# Mutating a minibinder against a Kosmotoga PadR-like regulator

The target is a PadR-like family transcriptional regulator from Kosmotoga.

Target sequence: MPGFGRGFGRGRGMWRWWQSAFLLLLIAEKPGHGYELSERLRELGLAKQGISNMGNLYRLLAELEMNGFVIADWDTSAPGPAKKIYRITDSGMMFLDEAASHILEFEKVLSEFKEKYNRLRNRKGEE

Starting binder: MVREVIRRLEEFKDSEEGRAFLRLFYILFRLKRETTDEEIKDVILEAIDRAYDKYDEALSGEPDASPEEIAEAIDEVLDFAIRELRKLL

Every structure and binding outcome here comes from prediction, and none has been measured.

## Round 1: Asp64→Leu

The binder's loop residue Asp64 only grazes target Arg59. Does Asp64→Leu undermine what the starting design does well?

Yes, predicted binding weakens, so Asp64 stays. Leucine packs against that arginine, but binder Tyr55 and Asp56 each lose a hydrogen bond. Removing a negative charge near an arginine may be part of the cost.

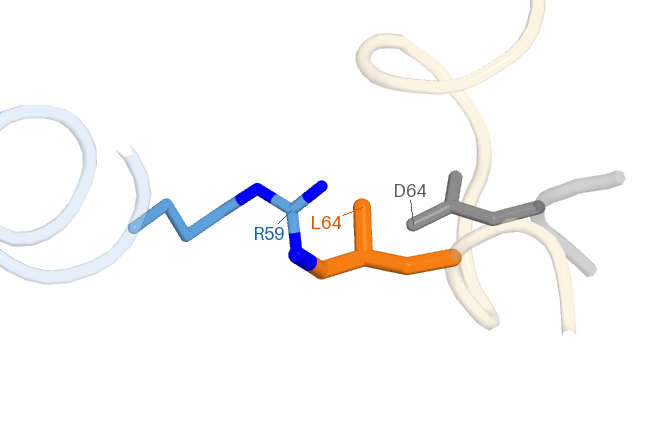
Asp64→Leu beside target Arg59, with the old side chain gray, the new one orange and target residues blue. Here and below, any dashes link polar atoms that lie close in one sampled model; the text goes by what most predictions agree on, which may be fewer bonds.

## Round 2: Tyr52→Phe/Glu57→Gln

In the binder's third helix, Tyr52 rests on target Met14 and Trp17, while Glu57 has no lasting contact. Does Tyr52→Phe/Glu57→Gln improve binding, or is it a liability?

Neither: the pair is predicted to be neutral and is not kept. Phe52 retains the packing and adds target Gly13, while Gln57 makes no steady contact. The tyrosine hydroxyl seems dispensable.

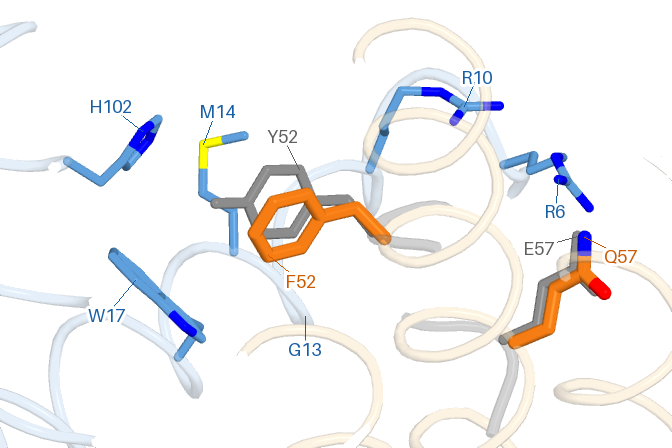
Tyr52→Phe/Glu57→Gln with target Gly13, Met14 and Trp17.

## Round 3: Tyr55→Asp

Binder Tyr55, in the third helix, lies against target Gly13, Arg16 and Glu63, hydrogen bonding to the last two. Does Tyr55→Asp make this a weaker binder?

Yes, it is modelled as weaker, and tyrosine stays. Aspartate forms a salt bridge with target Arg16 but gives up the other contacts. One charge pair probably cannot replace a broad ring and its hydroxyl.

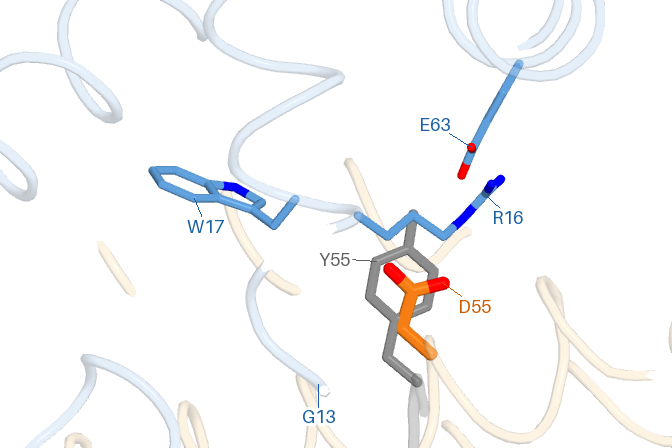
Tyr55→Asp among target Gly13, Arg16, Trp17 and Glu63.

## Round 4: Asp56→Phe

Next along the binder helix, Asp56 holds target Arg12 through packing, a salt bridge and a hydrogen bond to its backbone. If I introduce Asp56→Phe, does binding go down?

Yes, predicted binding drops sharply, and the mutation is discarded. No reliable bound arrangement emerges. Phenylalanine can make neither polar interaction, and its bulk may crowd the site.

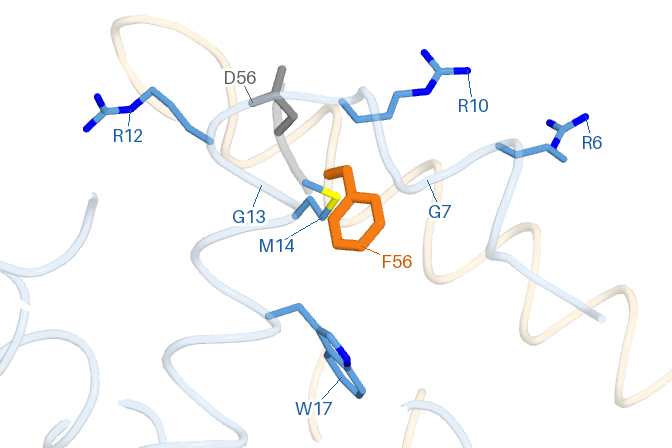
Asp56→Phe near target Arg10, Arg12 and Gly13.

## Round 5: Tyr55→Leu

Binder Tyr55 both packs and hydrogen bonds with target Arg16 and Glu63. Does Tyr55→Leu undermine the best design so far?

Yes, severely in the prediction, so tyrosine remains. The variant cannot be placed on the target with confidence. Leucine lacks both the flat ring and any polar group, suggesting that hydrophobicity alone is insufficient here.

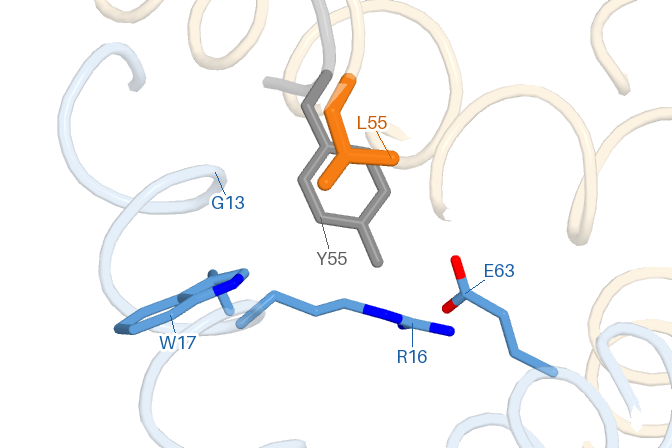
Tyr55→Leu, laid onto the earlier design's pose, with target Arg16 and Glu63.

## Round 6: Asp53→Gly

Asp53, in the binder's third helix, forms a salt bridge with target Arg10. Is Asp53→Gly an improvement or a liability?

Neither, as computed binding is about the same, and Asp53 is retained. Glycine hardly reaches the arginine, but binder Asp49 takes over the salt bridge, which may cover the loss.

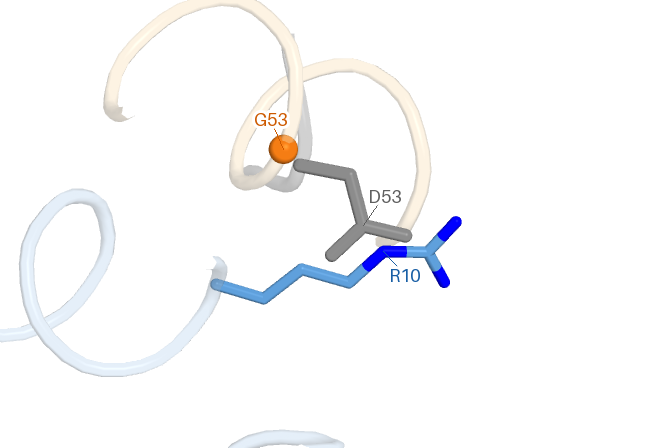
Asp53→Gly beside target Arg10.

## Round 7: Arg33→Tyr/Glu57→Arg

Arg33, in the binder's second helix, pairs with target Glu98, while binder Glu57 has no steady partner. Does Arg33→Tyr/Glu57→Arg weaken the binder?

Yes, it is predicted to be far weaker, and both mutations are dropped. The complex has no dependable model. Losing the salt bridge could hurt, as could adding positive charge near an arginine-rich stretch of the target, but the effects cannot be separated.

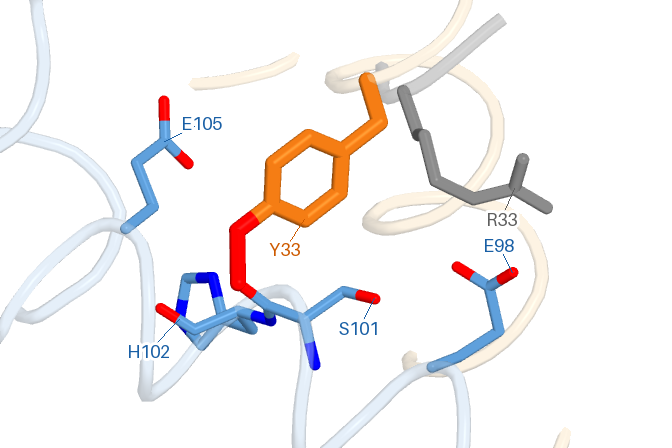
Arg33→Tyr with target Glu98, His102 and Glu105.

## Round 8: Phe25→Ala/Glu57→Asp

Phe25, in the binder's second helix, leans on target Trp17, and binder Glu57 makes no regular contact. If I introduce Phe25→Ala/Glu57→Asp, does binding fall?

Yes, expected binding falls steeply, so neither is kept. The way this variant would dock is uncertain. Stripping a ring from beside the tryptophan is a plausible cause, though aspartate may also destabilize the binder's helix.

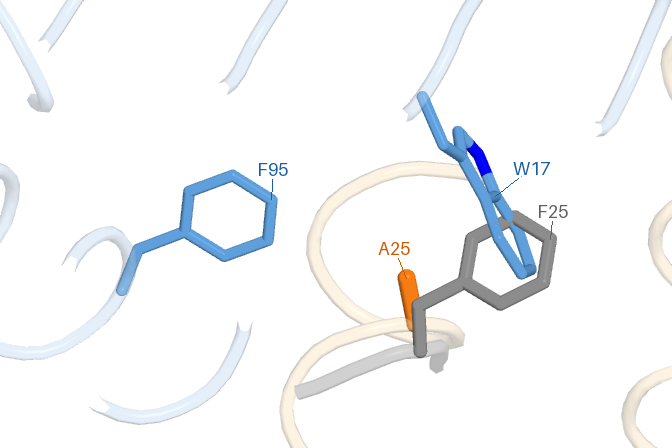
Phe25→Ala near target Trp17 and Phe95.

## Round 9: Leu59→Trp

Leu59, late in the binder's third helix, touches only target Arg16. Does Leu59→Trp undermine what the best design so far does well?

No, it builds on it: predicted binding improves, and Trp59 is carried forward. Tryptophan spans target Arg16, Arg59 and Glu63, with a backbone hydrogen bond linking it to Arg59. Binder Asp64 also gains a salt bridge to target Arg59. The large ring likely suits these long side chains, outweighing the polar contacts that binder Asp56 loses.

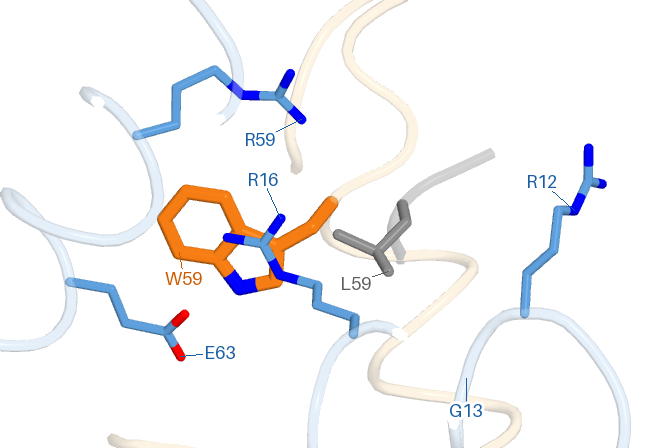
Leu59→Trp with target Arg16, Arg59 and Glu63.

## Round 10: Tyr26→Leu/Tyr52→Ser

Tyr26, in the binder's second helix, covers target Met94, Phe95 and Glu98. Binder Tyr52 now contacts target Phe8, Gly9, Gly13, Met14 and Trp17, and hydrogen bonds to His102. Does Tyr26→Leu/Tyr52→Ser help binding, or is it a liability?

It is a large predicted liability and is set aside. Leu26 loses target Met94, and Ser52 offers only a hydrogen bond to the backbone of target Arg10. Reduced packing probably matters, though neither mutation can be blamed alone.

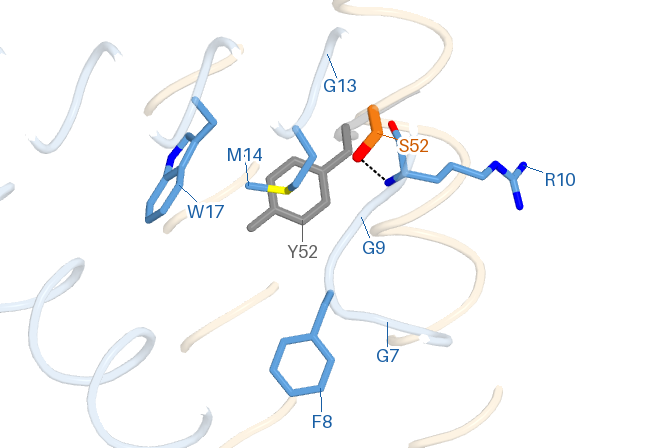
Tyr52→Ser with target Arg10, Met14 and Trp17.

## Round 11: Phe29→Met

Phe29, in the binder's second helix, sits against target Trp17 and His102. Does Phe29→Met make the binder weaker?

No, it is predicted to be stronger, and Met29 joins Trp59 in the best design so far. Methionine keeps the same partners, while binder Arg33 adds packing on target Glu98. A flexible chain may fit better between the rings, but the contacts explain little of the gain.

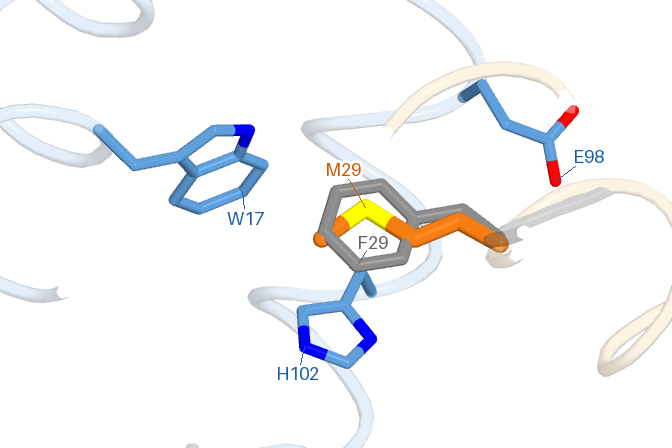
Phe29→Met with target Trp17, Glu98 and His102.

## Round 12: Tyr55→Lys

Binder Tyr55 now touches target Gly13, Arg16, Trp17 and Glu63, hydrogen bonding to the glutamate. If I introduce Tyr55→Lys, does binding go down?

Yes, modelled binding drops, and tyrosine stays. Lysine makes only a salt bridge with target Glu63, and binder Phe25 slips off target Trp17. Like aspartate, it seems to recover some polar attraction without replacing the ring's packing.

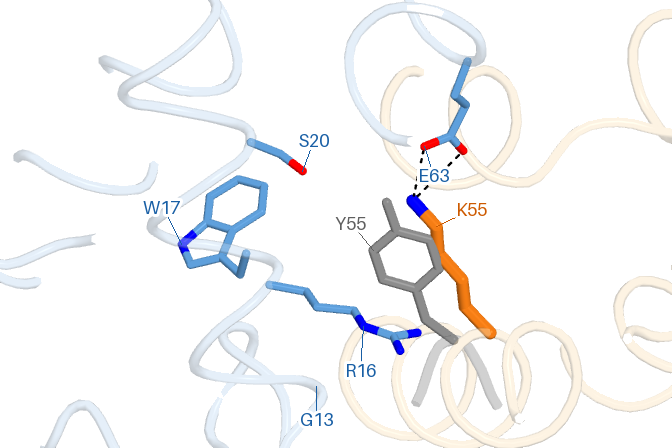
Tyr55→Lys among target Arg16, Trp17 and Glu63.

## Round 13: Tyr52→Met

Binder Tyr52 nestles against target Phe8, Gly9, Gly13, Met14 and Trp17. Does Tyr52→Met undermine the best design so far?

No, it keeps pace in the prediction, though it is not adopted. Methionine contacts target Gly7, Phe8, Gly9 and Trp17. Together with the phenylalanine result, this suggests that a sizable hydrophobic side chain is enough.

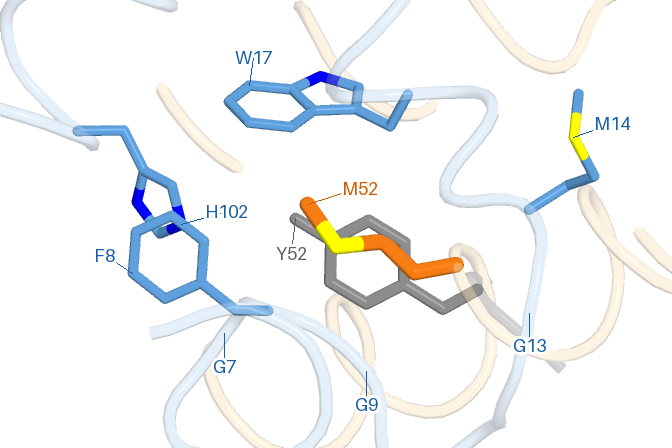
Tyr52→Met with target Gly7, Phe8, Gly9 and Trp17.

## Round 14: Arg33→Ala/Asp56→Asn

Binder Arg33 packs and forms a salt bridge with target Glu98, and binder Asp56 again does both with target Arg12. Does Arg33→Ala/Asp56→Asn improve binding, or harm it?

It does considerable harm to predicted binding and is rejected. Ala33 merely brushes target Glu98 and Glu105, while Asn56 keeps its packing without the charge. Losing both salt bridges is the likely cause, with each one's share unknown.

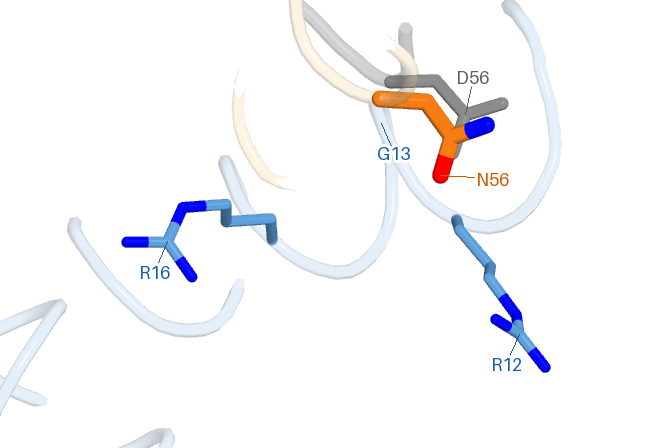
Asp56→Asn beside target Arg12, Gly13 and Arg16.

## Round 15: Leu45→Lys/Asp64→Tyr

Leu45, in the binder's third helix, touches target Arg6 and Gly7, sharing a backbone hydrogen bond with the glycine. Binder Asp64 pairs with target Arg59. Does Leu45→Lys/Asp64→Tyr make this a weaker binder?

No, computed binding is essentially unchanged, and the pair is not kept. Lys45 has no stable contact, while Tyr64 packs and hydrogen bonds with target Arg59. Unlike leucine, tyrosine may preserve a useful polar link there, although opposing effects could be cancelling.

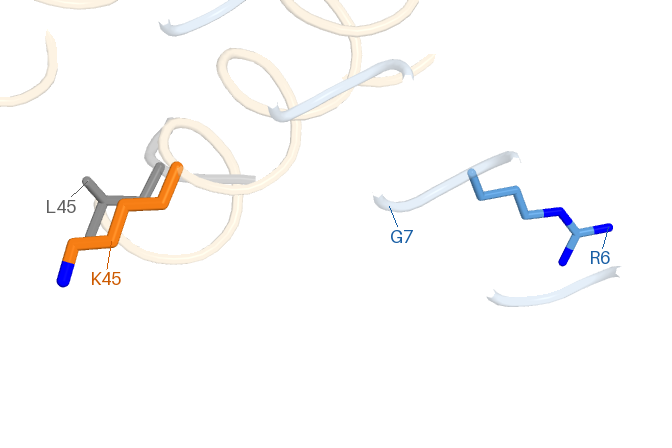
Leu45→Lys near target Arg6 and Gly7.

## Round 16: Ala20→Phe/Arg50→Tyr

The binder's loop residue Ala20 scarcely reaches target Asn67, and Arg50, in its third helix, has no consistent contact. If I introduce Ala20→Phe/Arg50→Tyr, does binding drop?

No, predicted binding goes up, and both are kept. Phe20 packs against target Met66 and Asn67, while Tyr50 only skims target Met1. The added packing is a plausible reason, but removing a positive charge could also help, and neither mutation is tested alone.

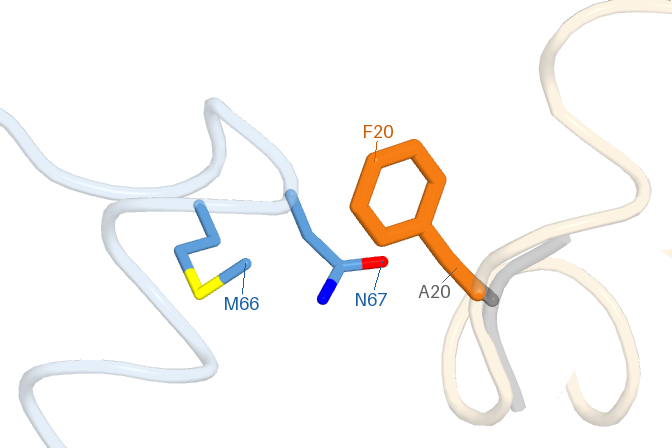
Ala20→Phe with target Met66 and Asn67.

## What does this target want from a binder?

The best design overall carries Ala20→Phe/Phe29→Met/Arg50→Tyr/Leu59→Trp. It is predicted to bind far better than the starting design, with a confidently modelled interface.

Final binder: MVREVIRRLEEFKDSEEGRFFLRLFYILMRLKRETTDEEIKDVILEAIDYAYDKYDEAWSGEPDASPEEIAEAIDEVLDFAIRELRKLL

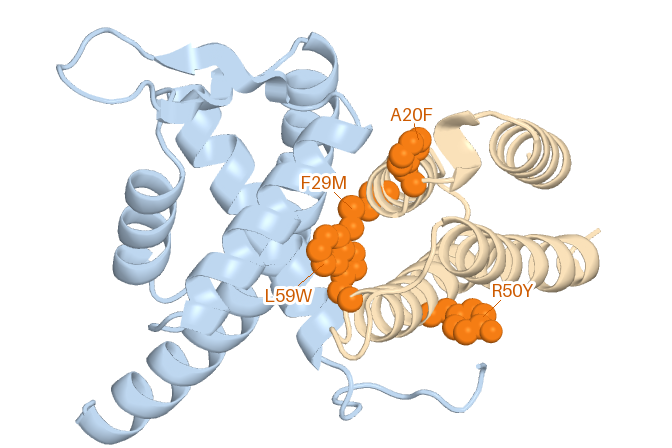
The final complex, with the target pale blue, the binder pale orange and the side chains that differ from the start as orange spheres.

The predictions favor sizable side chains around target Trp17: binder Phe25, methionine over phenylalanine at 29, and tyrosine, phenylalanine or methionine at 52. Binder Tyr55 beats every replacement tried, apparently because it combines ring packing with a hydrogen bond to target Glu63. Nearby, tryptophan at binder position 59 covers target Arg16, Arg59 and Glu63.

Binder Leu22 and Tyr26 pack around target Phe95, and Phe20 extends the interface to target Met66, though none is tested alone. Complementary charges also appear useful: binder Lys32 and Arg33 face target Glu105 and Glu98, while binder Asp56 and Asp64 face target Arg12 and Arg59. The charge on binder Asp53 seems expendable.

The predictions argue against replacing binder Tyr55, putting phenylalanine at 56 or leucine at 64. Paired mutations also caution against shrinking the binder's aromatics at 25, 26 and 52 or removing the charges at 33 and 56.